Side-chain recognition between a minibinder and a HigA antitoxin

The starting design is a helical minibinder of 64 residues that rests against a HigA family addiction module antitoxin from Alteromonas. Every structure and outcome here is a computed prediction, not a laboratory measurement.

Target sequence: MTMTRNKQLPVKHPGHVFRERVLNRKGMTISEAAKKLRIYRQYLKNFTEGKAPITVSLASNIALFTGISVEFWVRLQSTYDVYMNSRYHA

Starting binder: SEFDPSKIDDFEIAAAQDLRSQMKRLGSKKAEEMSIRTLARSIYSAMEEDKDFILSDLAKKLSQ

Predicted complex (target, then binder):
């Protein structure tokens, strides 16, 4: 019995992307980032762990912090949602 | 599909589309001359070289 399907390219949750491509590269902790983004630390932690989707408010704050547009971060969420849906026969 | 080990992933491709849009807003002719793959390589290189990478700064640099 085959338990998994072939994957060509994994699609990461936008929170994982933010942690890996932004926070880790800047050497910034979740606590420091939460202060700069003016959001609750647990909320940001959940986002970076892929447990919560991006919100418009979070996308706006991240866009100001990174210089990467709000549209980019929202599109990452949409791409992730489509990828996760395609892994299952819903 | 067969891929090289140093392939550019979905992040750089999506960021390249955003980079092109930013360059267009700056009035850059290079926005339409550079392929998405070339823009993605520029993002990848800049991110590896600069931990303080900001995409809008790259857009300004490439638009000069």
């Amino acid at each position: 019995m085959t338990m998994t399907r072939n994957k060509q390219l994994p699609v990461k949750h936008p929170g994982h992307v933010f942690r890996e491509r932004v926070l880790n590269r800047k050497g910034m902790t979740i606590s420091e980032a939460a202060k700069k983004l003016r959001i609750y630390r647990q909320y940001l932690k959940n986002f970076t762990e892929g447990k919560a989707p991006i919100t418009v408010s979070l996308a706006s704050n991240i866009a100001l912090f990174t210089g990467i547009s709000v549209e980019f971060w929202v599109r990452l969420q949409s791409t992730y949602d489509v990828y996760m849906n395609s892994r299952y026969h819903a | 599909s067969e891929f090289d080990p140093s392939k550019i992933d979905d992040f750089e491709i999506a960021a390249a589309q955003d980079l092109r849009s930013q360059m267009k807003r700056l009035g850059s002719k290079k926005a339409e001359e550079m392929s998405i793959r070339t823009l993605a390589r520029s993002i990848y290189s800049a991110m590896e070289e600069d931990k303080d990478f900001i995409l809008s700064d790259l857009a300004k640099k490439l638009s000069q």

On the binder's first helix, F11 lies against target V17, R21 and F72, and A14 also meets F72. Binder D9 and E12 form salt bridges with target R21, while binder D18 and Q22 hydrogen-bond to target S69 and the G67 backbone, respectively. Farther along, binder M47 leans on target R25, and binder L55 pairs its backbone with that of target T66. All mutations are in the binder.

The predicted effect of F11T on binding is detrimental. The phenyl ring spans target V17, R21 and F72, whereas the mutant cannot be placed reliably. Threonine is probably too small and polar to cover this patch.

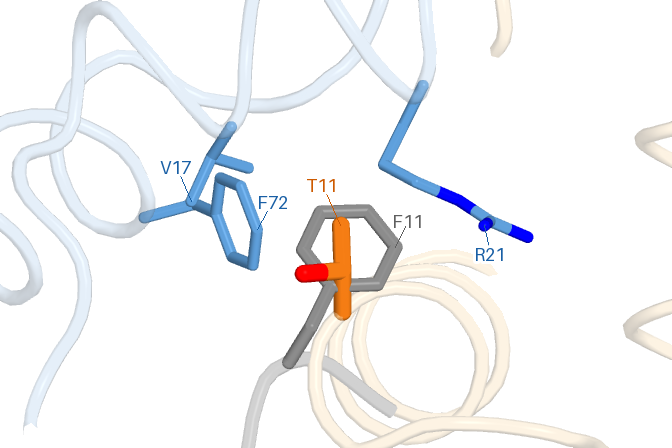
F11T beside target V17, R21 and F72, with the old side chain gray, the new one orange and target residues blue. Here and below, any dashes link polar atoms that lie close in one sampled model; only those that persist from model to model count as bonds in the text.

According to the structural model, E2K with I54K increases binding. Binder position 2 has no lasting contact in either form. Loop residue I54 only grazes target T66 and G67, while K54 settles against T66, perhaps through its long methylene chain. Neither mutation is tested alone, and both enter the running best.

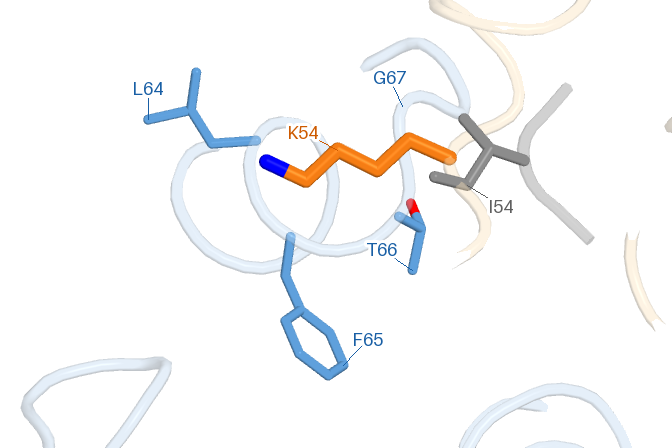
I54K beside target L64, F65, T66 and G67.

The A14I substitution reduces predicted affinity. The alanine methyl group sits against target F72, and with isoleucine the binding mode becomes uncertain. A bulkier, branched side chain may not fit between the helix and that ring.

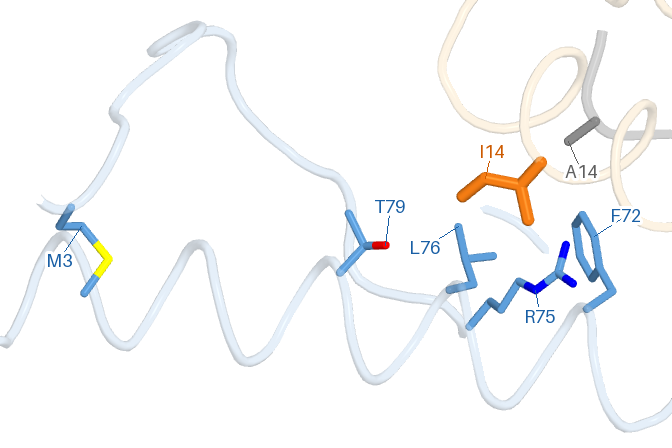
A14I with target F72, R75, L76 and T79.

Once K51E and D52A are made, the binder is expected to grip more loosely than the running best. The backbone of binder K51 hydrogen-bonds to target K26, which binder D52 only brushes. The mutant has no dependable placement, and either mutation could be unsettling this loop.

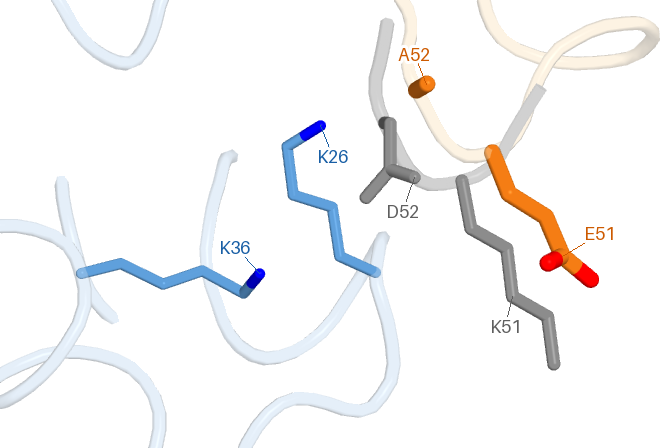
K51E and D52A with target K26 and K36.

The computed effect of F11Y with I13M is unfavorable. Binder I13 has no consistent partner, while F11 covers target V17, R21 and F72. The mutant's contacts are uncertain. Burying a tyrosine hydroxyl there could be costly, although I13M may share the blame.

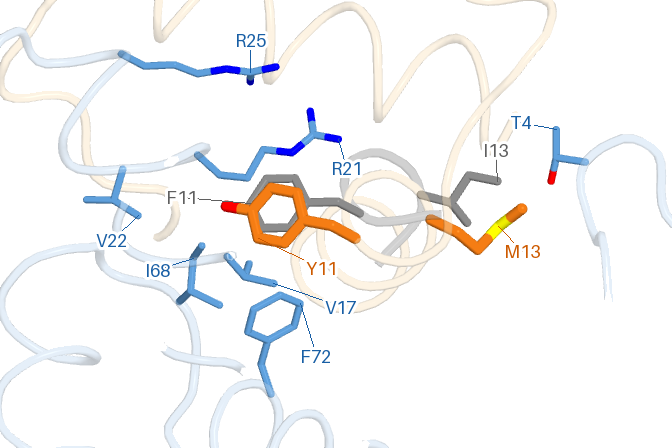
F11Y and I13M with target V17, R21, I68 and F72.

In the model, K51D decreases binding. The original bond to target K26 uses the binder's backbone, which aspartate also offers, yet no reliable arrangement emerges. The contacts do not explain the loss, though both mutants with an acid at this loop position fare worse.

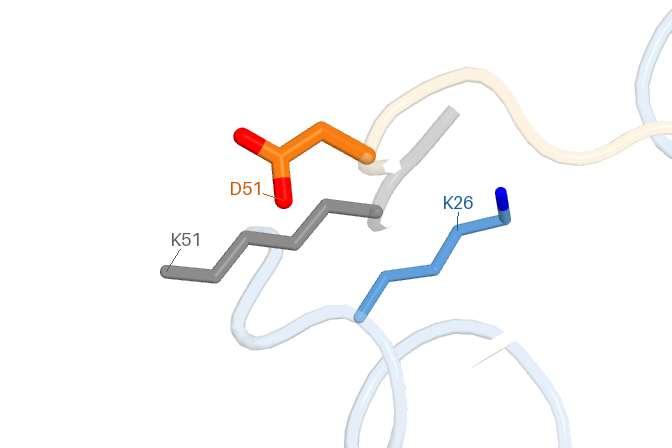
K51D beside target K26.

The L55Y substitution is about neutral for predicted affinity. In the binder's fourth helix, both residues touch target I68 and make the backbone hydrogen bond to target T66. A main-chain interaction plausibly tolerates the exchange of one large side chain for another. The running best keeps leucine.

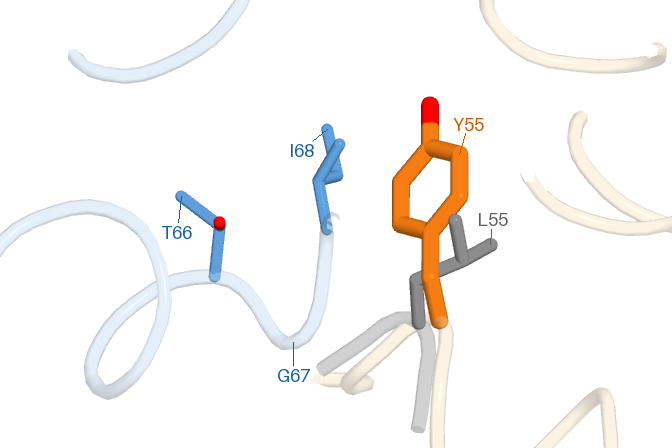
L55Y beside target T66, G67 and I68.

With F11N, the binder is predicted to hold far more loosely than the running best. No trustworthy arrangement replaces the ring's contacts with target V17, R21 and F72. Like threonine, a small polar amide seems a poor substitute for a broad nonpolar face.

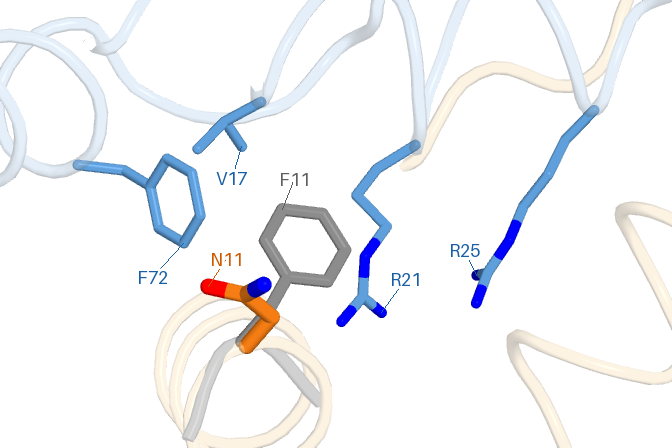
F11N laid onto the earlier design's pose, with target V17, R21, R25 and F72.

The modelled effect of D52F with F53Y is strongly detrimental. Binder D52 lightly touches target K26, and the F53 backbone hydrogen-bonds to it; the mutant's position is unresolved. Losing an acid near lysine, or crowding the loop with aromatic bulk, could be responsible.

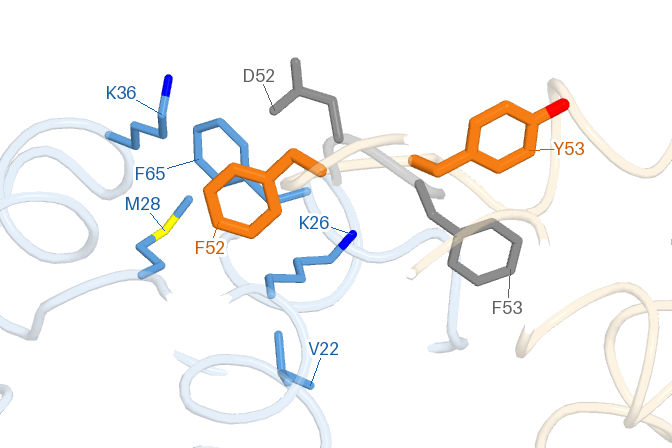
D52F and F53Y with target V22, K26, M28 and F65.

According to the model, R37V with S45D increases binding. Both positions lie in the binder's third helix and lack persistent target contacts before and after, so the contacts offer no explanation. A more negative binder may suit this arginine- and lysine-bearing site. Both mutations are carried forward.

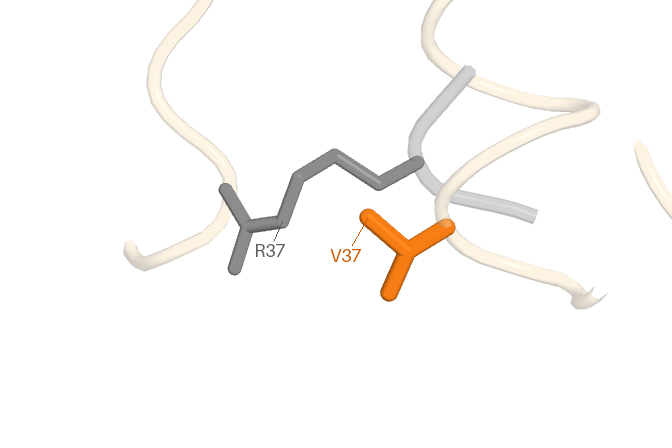
R37V, with no target residue near enough to be drawn.

The D18E substitution sharply reduces predicted affinity. Binder D18 hydrogen-bonds to both the backbone and side chain of target S69 and touches target F72. Glutamate keeps the charge but yields no credible placement, suggesting that these bonds depend on aspartate's shorter reach.

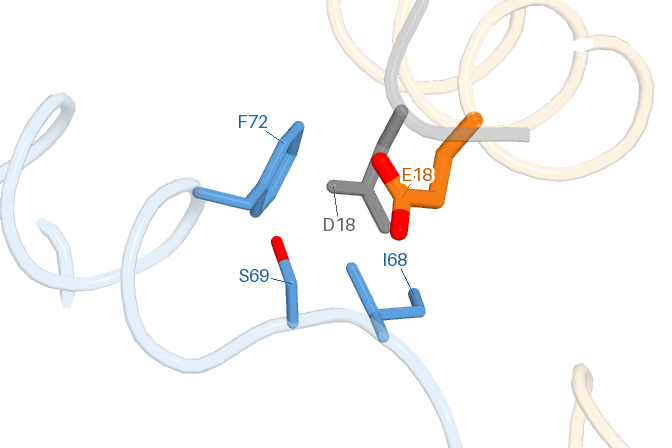
D18E beside target I68, S69 and F72.

Once D9W and R25N are made, the expected grip is much looser than that of the running best. Binder D9 pairs with target R21, and the binder's own R25 hydrogen-bonds to target S69. The mutant cannot be positioned with confidence. Tryptophan lacks the charge and asparagine the reach, and either loss may matter.

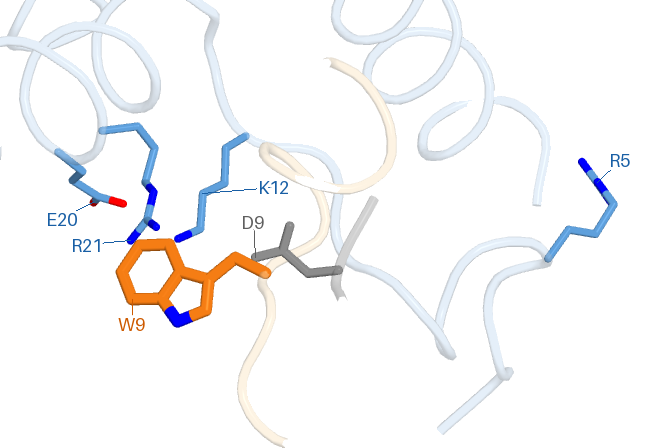
D9W with target R5, K12, E20 and R21.

The predicted effect of Q22H with M47Y is severely detrimental. Binder Q22 bonds to the target G67 backbone and M47 lies along target R25, but where their replacements sit is unclear. Rigid rings may fail to adapt as these flexible chains do, though the two effects cannot be separated.

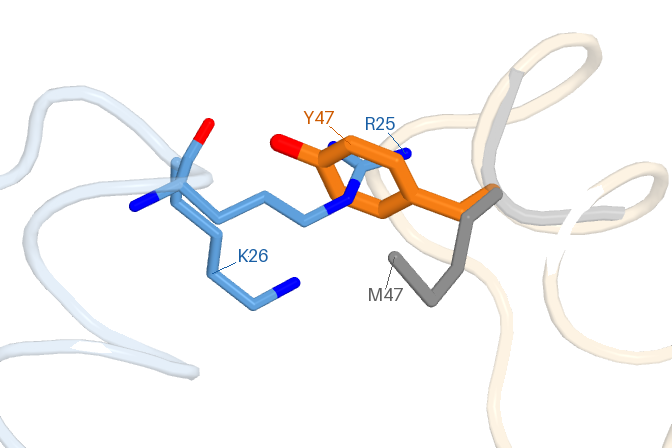
M47Y laid onto the earlier design's pose, with target R25 and K26.

In the structural model, D9Q with M47Q decreases binding. At binder position 9, the salt bridge to target R21 becomes a hydrogen bond. Binder Q47 stays against target R25 and adds a hydrogen bond to it. The lost charge pairing may outweigh that addition, but neither mutation is isolated.

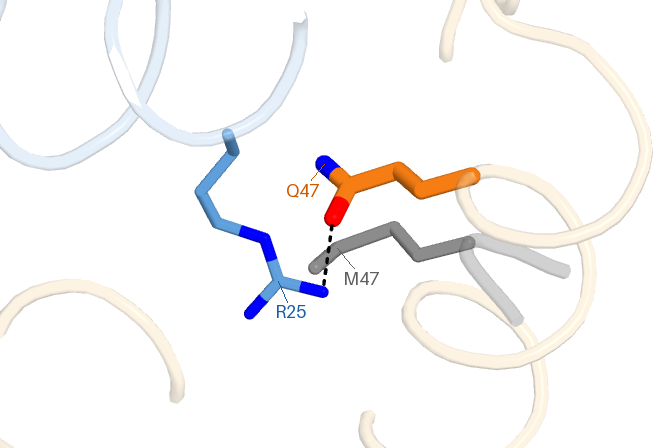
M47Q beside target R25.

The D18L and M47Q substitutions together greatly reduce computed affinity. Leucine cannot make aspartate's side-chain bonds to target S69, and neither new residue is placed reliably, leaving the contact with target R25 in doubt too. Since the previous mutant carries M47Q with a smaller loss, D18L is the likelier cause.

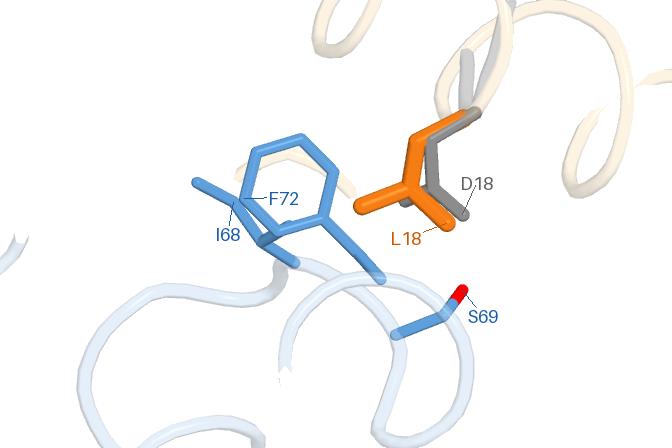
D18L laid onto the earlier design's pose, with target I68, S69 and F72.

With K29P and S42L, the binder is expected to grip about as tightly as the running best. These positions, in its second and third helices, make no sustained target contact in either form, which fits the indifference. Neither mutation is kept.

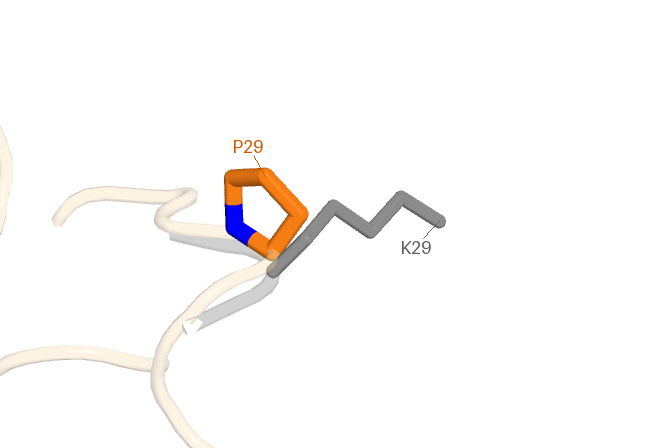
K29P, with no target residue near enough to be drawn.

The modelled effect of D10N is detrimental. Binder D10, in the first helix, has no stable partner in the running best, and N10 only skims target P10, V11 and K12. These contacts explain little, but removing a negative charge may weaken attraction to nearby basic target residues.

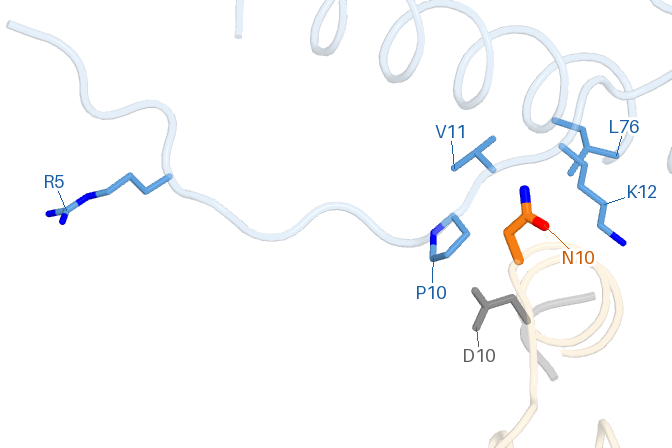
D10N with target R5, P10, V11 and K12.

According to the model, A15L greatly increases binding. Alanine on the binder's first helix scarcely reaches target F72, whereas leucine nestles against both I68 and F72, probably filling unused nonpolar space. Binder K54 also gains a hydrogen bond to the target L64 backbone. The mutation is kept.

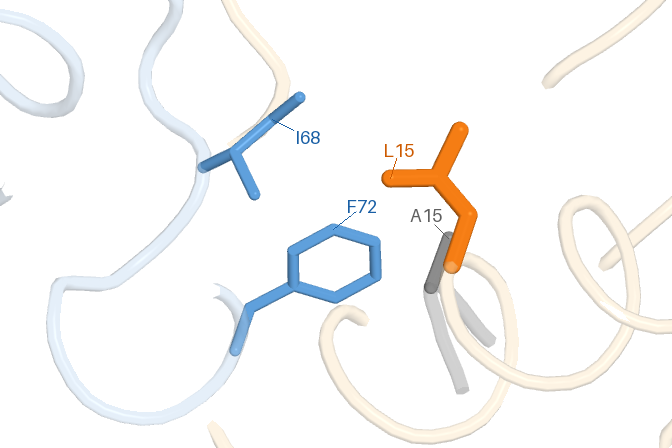
A15L beside target I68 and F72.

The best design overall carries E2K, A15L, R37V, S45D and I54K. It is predicted to bind far better than the start, and its interface is modelled with confidence.

Final binder: SKFDPSKIDDFEIALAQDLRSQMKRLGSKKAEEMSIVTLARSIYDAMEEDKDFKLSDLAKKLSQ

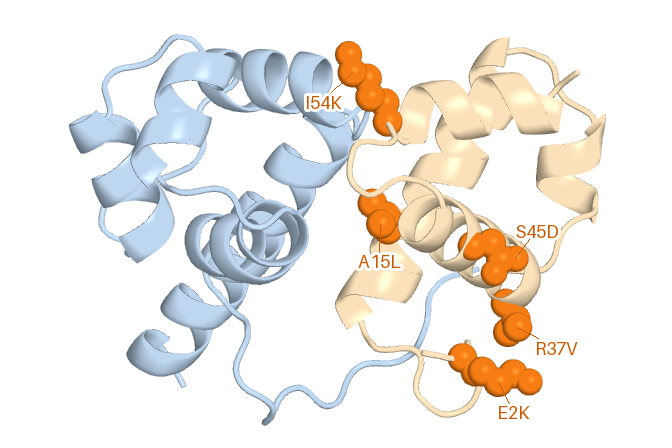
The final complex, with the target pale blue, the binder pale orange and side chains that differ from the start as orange spheres.

The predictions favor a first helix that fits the nonpolar surface of target V17, I68 and F72, with phenylalanine at binder position 11, a small alanine at 14 and leucine at 15. Hydrophobic bulk has to be placed precisely, since it helps at 15 and hurts one residue earlier.

Around this core, they favor acids facing the target's basic residues. In the final model, binder D9 and E12 pair with target R21, D10 with target R5, and D52 with target K26. Aspartate at binder position 18 suits target S69, while binder Q22, K54, L55 and S56 bond to the target backbone at L64, T66 and G67, and binder M47 rests on target R25. The predictions argue against small polar residues at binder position 11, a longer acid at 18, an acid at 51 and loss of the charge at 10. Less certainly, because the evidence comes from paired mutations, they also disfavor removing the acids at 9 and 52 or placing leucine at 18.